The target is a MIP18 family-like domain-containing protein, and the sequence shown may cover just one domain of it. The site of interest combines loops carrying prolines and charged residues with helices that present mostly hydrophobic side chains.

Target sequence: MSELPSKEALLEALKVVKDPEIPVNVVDLGLIYRLEVKEGGEVDIDMTLTSMGCPVQDMIQADAELACVQVEGVKKVNVEFVWSPPWSPAKMSEDGKKQMRMFGFNF

The starting design is a helical minibinder of 72 residues: SSRARRRFVELMERALRGEDEMFDRLLREFSPDELAEYIYYFGHENPNLSPEQRERIEDFWVRVFKRKYLGQ

This is the structural model for those sequences.
């Protein structure tokens, strides 16, 4: 029985992907709404962006899929963009908020 | 537009070769929204950039972000 991919490893892999509007990775921005590891090594990811209508959305999807497919045990990656609930700064991780404060923003 | 994107690439490549004033020129010639988009394309199209070059681009990206959202 092959081991299923680690959710923690998948989230770490996704940190190479940055939002195009806010130069912070998609995990620390809280853009990953769902990450499910299914039997057989299939991974489902629901993610959003900080704003709708992003012209590079397809490239972000491809980057996320490429990052995750390299994780041990992954057989297939499905990324779907979702827009409900709308993203807000409250969804950021502690590290994401710290980085935004370093940029001069107050949350 | 492809003409604007080619102009961006020209100035960015000069900046990365050491002409630091090209970053200031980029801020003058392009809107913050154009720059965010073009920086993302540039990073994707140039996977073999050195760590130093990536750091310079990321520093510029932060400048663009601050300009857009802090009113600098």
């Amino acid at each position: 029985m092959s081991e299923l991919p680690s959710k923690e490893a998948l989230l770490e892999a996704l940190k190479v992907v940055k939002d195009p509007e806010i130069p912070v990775n998609v995990v620390d921005l809280g853009l990953i709404y769902r990450l499910e590891v299914k039997e057989g090594g299939e991974v489902d990811i629901d993610m959003t962006l900080t704003s709708m209508g992003c012209p590079v959305q397809d490239m972000i999807q491809a980057d996320a899929e490429l990052a995750c497919v390299q994780v041990e045990g992954v057989k297939k990656v499905n990324v779907e963009f979702v827009w409900s609930p709308p993203w807000s700064p409250a969804k950021m991780s502690e590290d994401g908020k710290k980085q935004m404060r370093m940029f001069g923003f107050n949350f | 537009s492809s003409r604007a994107r080619r102009r961006f690439v020209e100035l960015m490549e000069r900046a990365l070769r050491g002409e630091d004033e090209m970053f200031d020129r980029l801020l003058r010639e392009f809107s913050p929204d154009e720059l965010a988009e073009y920086i993302y394309y540039f990073g994707h199209e140039n996977p073999n950039l050195s760590p130093e070059q990536r750091e310079r681009i990321e520093d510029f990206w932060v400048r663009v972000f601050k300009r857009k959202y802090l009113g600098q």

None of these binders has been made or assayed, so every structure and binding outcome is a prediction. Each variant is built on the current lead, the best design so far, and its changes carry forward only if it takes over that role.

## Variant 1

F65Y and K66F alter neighbouring residues in binder helix 4. The starting design cannot be placed reliably on the target, so Phe65 and Lys66 have no known partners. All told, the variant is predicted to bind more weakly. Its placement is also uncertain, leaving no contacts to explain the difference.

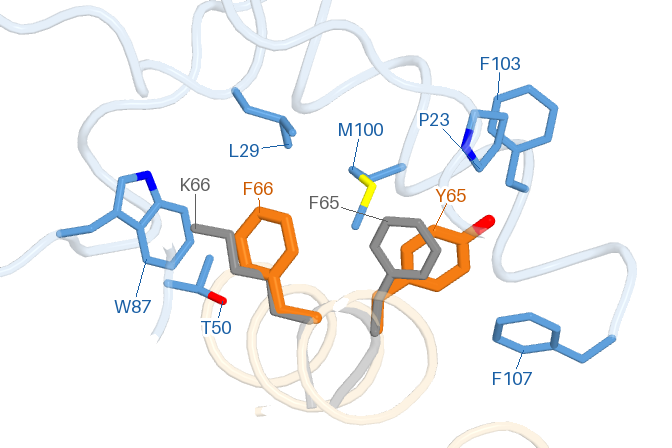
F65Y and K66F near target Pro23, Met100 and Phe103, with the old binder laid onto the new pose, old side chains gray, new ones orange and target residues blue. Dashes in these pictures mark polar contacts in a single prediction; some don't hold up in repeat predictions, and the text doesn't count them.

## Variant 2

D33S removes a charge from helix 3 of the still unplaced starting design, and Y69F removes a hydroxyl from helix 4. Given these changes, predicted binding rises, and this becomes the current lead. The binder now adopts a defined position, with Phe69 against target Phe105 and Ser33 making no lasting contact. A purely nonpolar ring may suit Phe105 better, although either change could be responsible.

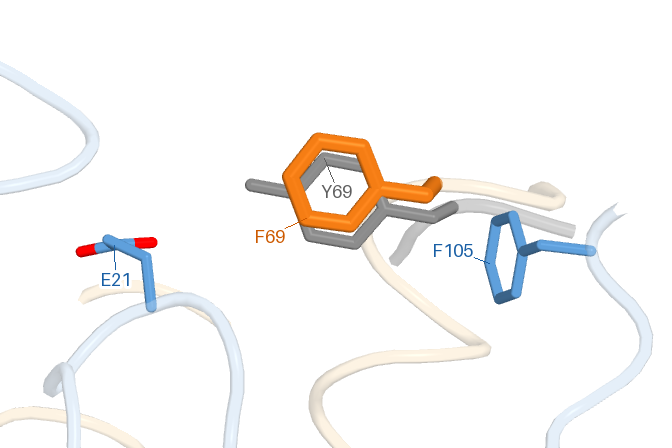
Y69F beside target Glu21 and Phe105.

## Variant 3

The changes are Y41M, V62N, F65L and K66E. Binder Tyr41 rests on target Val56 and Met59, and Phe65 sits among target Ile22, Pro23, Met100, Phe103 and Phe105. Binder Val62 and Lys66 both touch target Phe103, with Lys66 hydrogen bonding to its backbone. Predicted affinity is greatly diminished versus the current lead. No dependable binding arrangement remains, perhaps because smaller or more polar side chains cover this hydrophobic patch poorly.

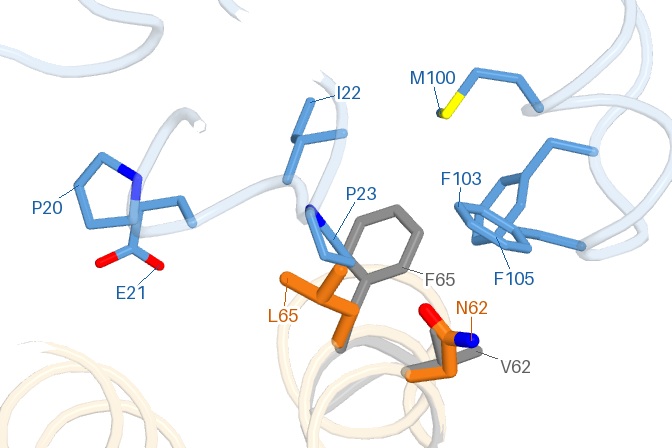
F65L and V62N, overlaid on the earlier pose, near target Ile22, Pro23 and Phe103.

## Variant 4

E37I replaces a glutamate lying against target Pro55, while F65I and K66L replace the ring in the hydrophobic patch and the lysine bonded to target Phe103. Overall, the variant is expected to bind more weakly. Its position is unresolved. All three new residues are nonpolar, which suggests that hydrophobicity cannot substitute for shape and hydrogen bonding.

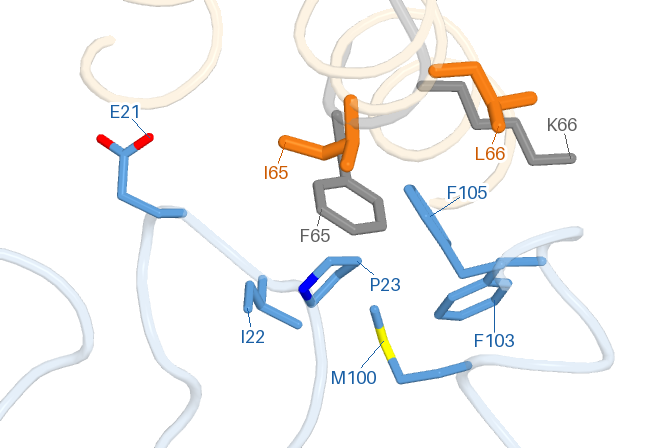
F65I and K66L with target Ile22, Met100, Phe103 and Phe105.

## Variant 5

A36Y enlarges a residue that grazes target Pro20. F65K and K66V change the residues facing the hydrophobic patch and target Phe103. Modelled binding drops sharply, and the binder has no settled position. Burying a lysine among nonpolar residues is probably costly, and Tyr36 may crowd the target's loop.

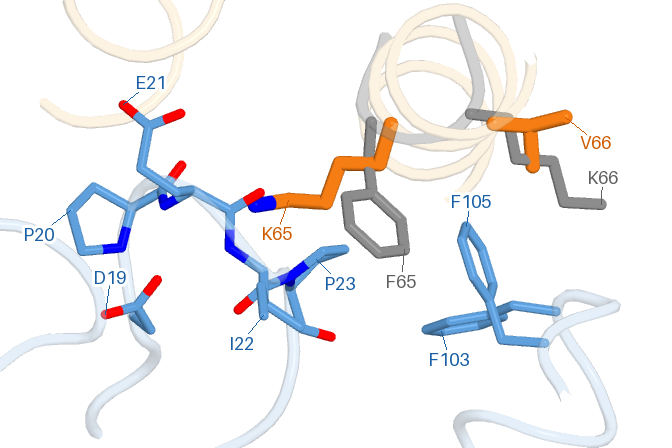
F65K and K66V, overlaid on the earlier pose, near target Ile22, Pro23 and Phe103.

## Variant 6

This variant combines Y40F, H44I and V62Y. Binder Tyr40 contacts target Pro20, Val56, Met59 and Ile60, binder His44 contacts target Met59, and both hydrogen bond to target Asp63. Binder Val62 meets target Phe103. Computed affinity falls far below that of the current lead, with no reliable complex. Neither phenylalanine nor isoleucine offers a side-chain hydrogen bond to Asp63, a plausible cause alongside the added bulk at binder position 62.

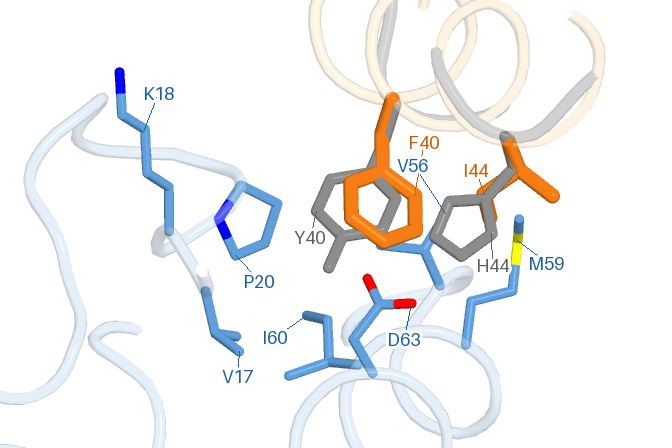
Y40F and H44I, overlaid on the earlier pose, near target Val56, Met59 and Asp63.

## Variant 7

E37S, Y41R and V62I alter three binder contacts: Glu37 with target Pro55, Tyr41 with target Val56 and Met59, and Val62 with target Phe103. All told, the variant is predicted to bind much more strongly, and it becomes the current lead.

The new residues keep the same partners, and binder Ala36 now lies against target Glu21. Serine may let helix 3 settle closer by removing bulk and negative charge, while isoleucine offers Phe103 more nonpolar surface. The individual contributions cannot be separated.

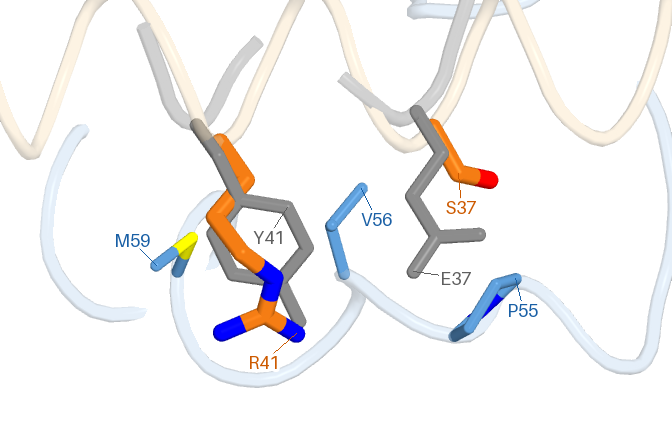
Y41R and E37S with target Pro55, Val56 and Met59.

## Variant 8

E19G and G71R change binder loop residues without stable target partners. A36G removes the methyl group touching target Glu21, and F65M replaces the ring in the hydrophobic patch. With these changes, predicted binding rises, and all four carry forward.

Binder Met65 reaches the same residues as the phenylalanine, Gly36 only brushes target Pro20, and the loop positions remain unengaged. Flexible methionine may fit the patch more comfortably, though the contacts show no clear cause.

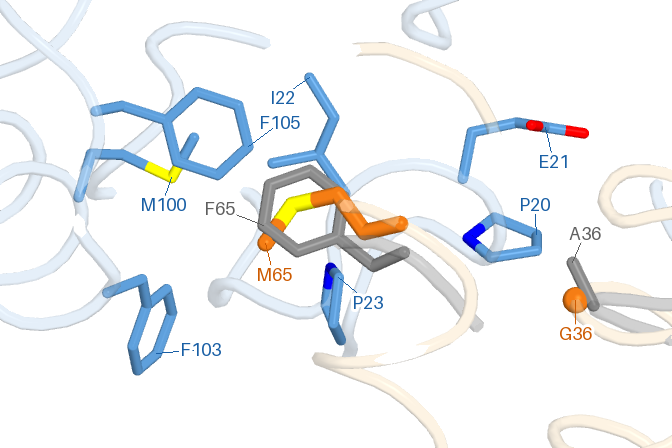
F65M and A36G with target Pro20, Glu21, Ile22 and Phe103.

## Variant 9

R5Y, R28E and S31G fall in binder helix 1, helix 2 and a loop, respectively, and none of the old residues holds a target contact. Predicted affinity is improved over the current lead, which this variant replaces. The new residues also stay off the target, but binder Ser33 gains a hydrogen bond to target Glu21. The effect is presumably indirect, perhaps a shift at the start of helix 3.

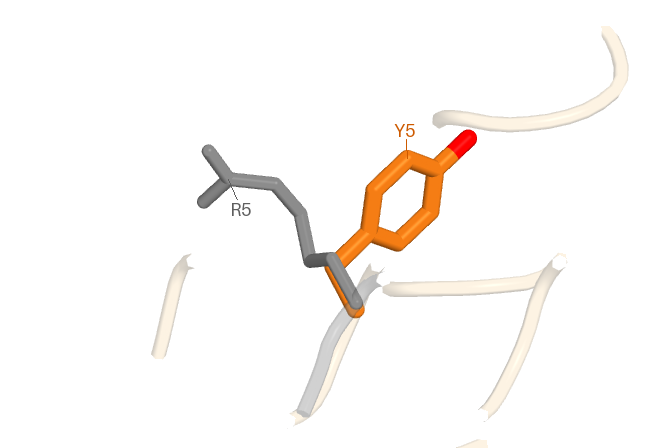
R5Y, with no target residue near enough to be drawn.

## Variant 10

G36W puts a large ring where glycine skims target Pro20, and F69Y returns a hydroxyl to the ring on target Phe105. Taken together, they give a variant expected to bind far more weakly. It cannot be placed with confidence. Tryptophan may not fit beside the target's loop, and Tyr69 is also present in the unplaced starting design, so both are suspects.

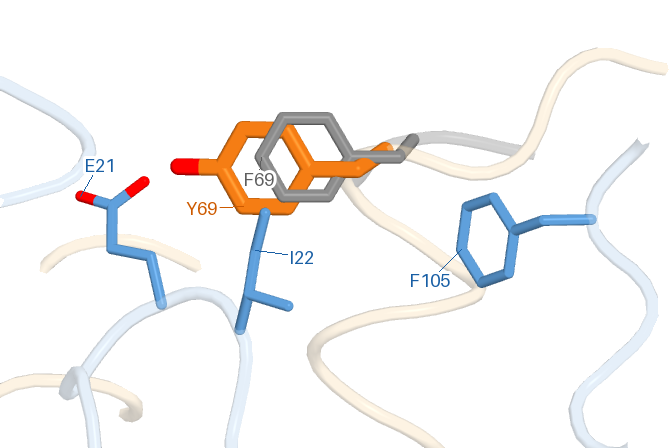
F69Y, overlaid on the earlier pose, near target Glu21, Ile22 and Phe105.

## Variant 11

The changes are M22L, G36N and W61R. Binder Met22 has no regular partner, and Gly36 is just within reach of target Pro20. Binder Trp61 lies across target Lys18, Pro20 and Pro23 and hydrogen bonds to the Pro20 backbone. Computed binding drops steeply.

Binder Arg61 bonds to the backbone of target Asp19 and Pro20 but rests only on Pro23, while binder Asn36 touches target Pro20 and Glu21. Binder Ser33 loses its bond to Glu21, and Lys68 its packing there. Polar contacts seem a poor exchange for the broad tryptophan ring.

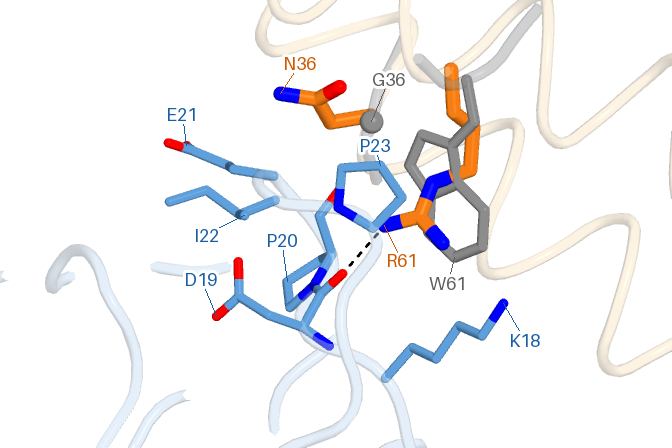
W61R and G36N along the target loop from Lys18 to Pro23.

## Variant 12

G36L, S37I and F69W enlarge residues that sit by target Pro20, Pro55 and Phe105, respectively. Modelled affinity is diminished versus the current lead.

Binder Leu36 meets target Glu21, and Ile37 adds target Val56. Binder Trp69 keeps its partner and bonds to the Glu21 backbone, while Leu70 reaches target Gly104. However, binder Met65 loses target Ile22 and Met100, and the Ser33 hydrogen bond disappears. Extra bulk around the hydrophobic patch may lift the methionine partly out of it.

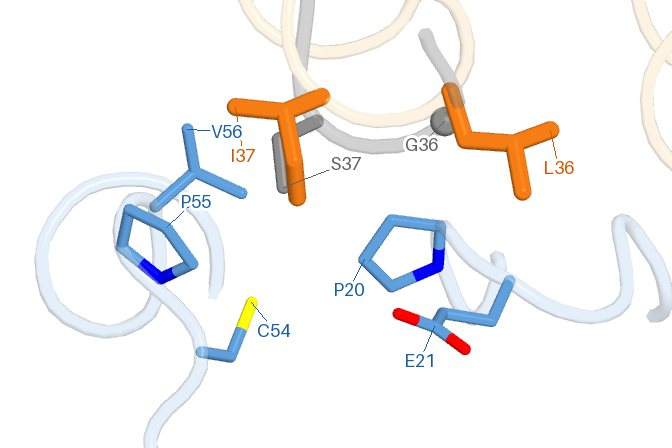
S37I and G36L with target Pro20, Glu21, Pro55 and Val56.

## Variant 13

H44R changes the histidine that touches target Met59 and bonds to Asp63. E45I replaces a glutamate at the fringe of Met59, and M65F restores a ring to the hydrophobic patch. On balance, the variant is predicted to bind more weakly.

Binder Arg44 keeps Met59 and forms a salt bridge with Asp63, Phe65 retains the patch, and Ile45 has no stable partner. Elsewhere, binder Tyr40 loses its packing against target Pro20, as does binder Lys68 against target Glu21. The larger side chains may shift the binder enough to outweigh the salt bridge.

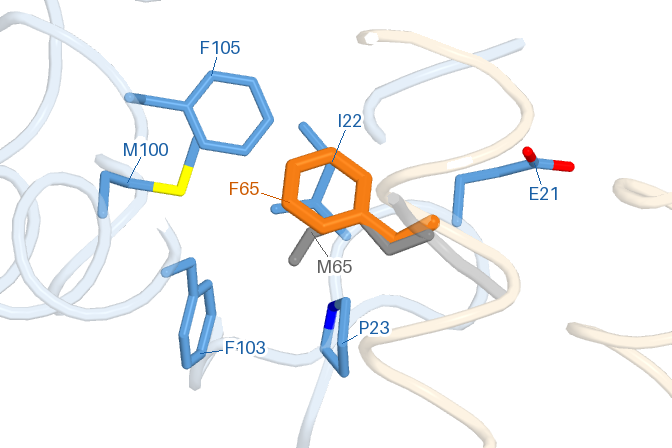
M65F among target Ile22, Pro23, Met100, Phe103 and Phe105.

## Variant 14

Y40R replaces the tyrosine spanning target Pro20, Val56, Met59, Ile60 and Asp63. I62Y and F69V change the partners of target Phe103 and Phe105. Given these changes, expected binding drops heavily, and no trustworthy placement emerges. Arginine probably suits the tyrosine's mostly nonpolar surroundings poorly, and valine may be too short to reach Phe105.

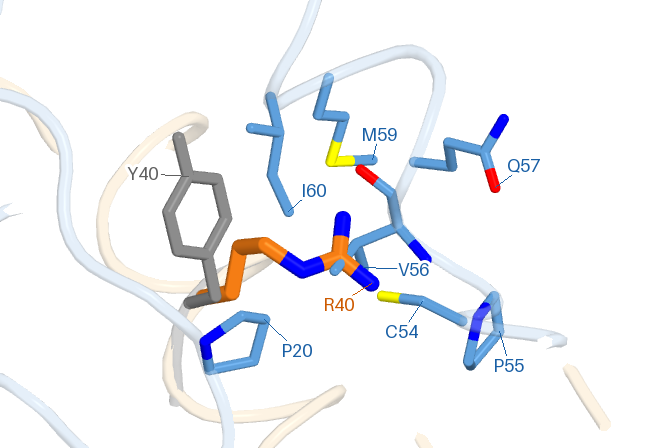
Y40R, overlaid on the earlier pose, near target Pro20, Val56, Met59 and Ile60.

## Variant 15

S37E changes the serine against target Pro55, and W61R changes the tryptophan covering target Lys18, Pro20 and Pro23. Predicted affinity is far lower than that of the current lead. Binder Glu37 still touches Pro55, Arg61 touches Pro23 and bonds to the target Asp19 backbone, and binder Ser33 loses target Glu21. Reduced coverage of the loop is a likely cost, as in variant 11, and the returning glutamate may add to it.

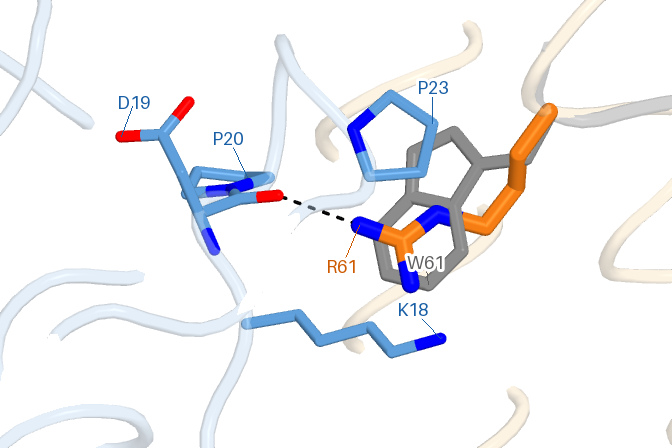
W61R with target Lys18, Asp19, Pro20 and Pro23.

## Variant 16

This variant combines S37Y, H44Y, E45W and K68R. Binder Ser37 touches target Pro55, His44 engages target Met59 and Asp63, Glu45 grazes Met59, and Lys68 forms a salt bridge with target Glu21. All told, it is predicted to bind much more weakly.

Binder Tyr37 spreads over target Pro20, Glu21 and Cys54 through Val56, and Tyr44 switches to the backbone of target Val16 and Lys18. Binder Trp45 bonds to Asp63, Arg68 keeps the salt bridge, and Ser33 loses its bond. These plentiful contacts do not explain the result, although three new large rings could strain the fit.

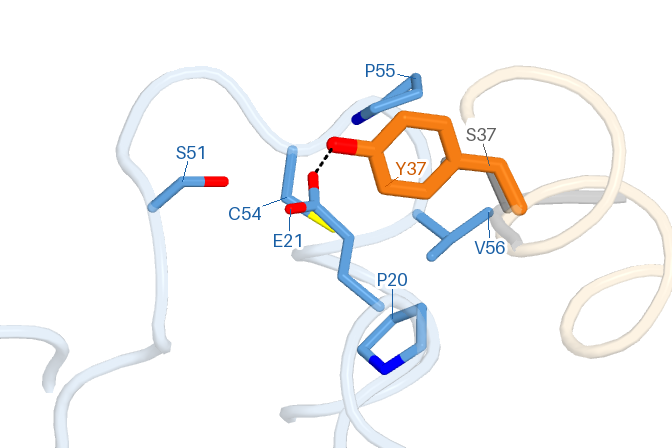
S37Y with target Pro20, Glu21, Cys54, Pro55 and Val56.

## Variant 17

W61Y and M65N change the residues on the target's Pro20 loop and hydrophobic patch, while K66Y and L70I change those contacting target Phe103 and Phe105. Modelled binding drops by a wide margin, and the binder's position becomes uncertain. Short, polar asparagine is probably a poor match for the patch, though any of the four changes may contribute.

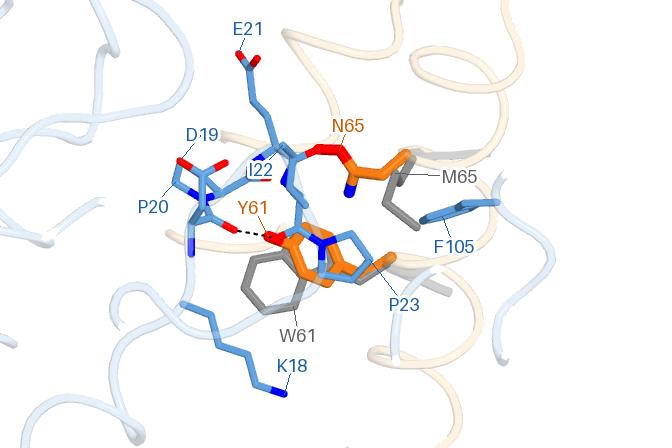
M65N and W61Y with target Lys18, Pro20, Ile22, Pro23 and Phe105.

## Variant 18

The changes are S33D, G36A, W61R and M65F. Binder Ser33 bonds to target Glu21, Gly36 brushes target Pro20, Trp61 covers the same loop, and Met65 fills the hydrophobic patch. Computed affinity is diminished versus the current lead.

Binder Asp33 puts a negative charge near Glu21, which Ala36 now touches. Binder Arg61 bonds to the loop backbone, Phe65 keeps the patch, and Ile62 gains target Pro23. Binder Lys66 loses its backbone bond to target Phe103, and Lys68 its packing against Glu21. Charge repulsion and the missing tryptophan are both plausible costs.

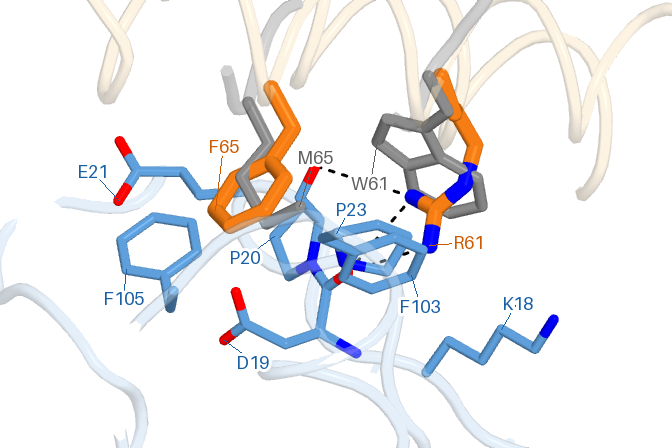
M65F and W61R with target Asp19, Pro20, Pro23, Phe103 and Phe105.

## The best design

Variant 9 is the best overall, with a confidently modelled interface and far stronger predicted binding than the start. It carries R5Y, E19G, R28E, S31G, D33S, A36G, E37S, Y41R, V62I, F65M, Y69F and G71R.

Final sequence: SSRAYRRFVELMERALRGGDEMFDRLLEEFGPSELGSYIYRFGHENPNLSPEQRERIEDFWIRVMKRKFLRQ

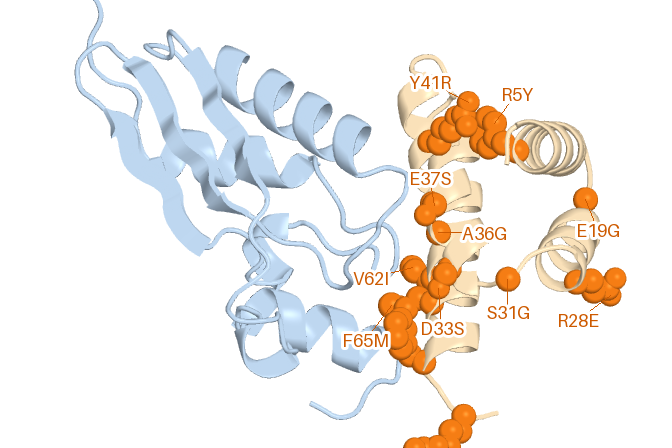
The whole final complex, with the target pale blue, the binder pale orange and side chains that differ from the start as orange spheres.

## What this target wants

Every variant contains several changes, so preferences at single positions are inferences. On binder helix 4, the predictions favor well-fitted nonpolar side chains: Trp61 across the target's Pro20 loop, Ile62 on target Phe103, Met65 in the hydrophobic patch (where phenylalanine also fits) and Phe69, with nearby Leu70, on target Phe105. Around them, binder Glu58 and Lys68 pair with target Lys18 and Glu21, and binder Lys66 bonds to the Phe103 backbone.

On helix 3, they favor hydrogen bond donors for target Asp63, supplied by Tyr40 and His44, with Arg41 alongside on target Met59. Small residues do best at binder positions 33, 36 and 37, here serine, glycine and serine. The predictions disfavor bulk at 36 and 37, negative charge beside target Glu21, polar residues at binder position 65, arginine in place of Trp61, and extra contacts gained at the expense of the central packing.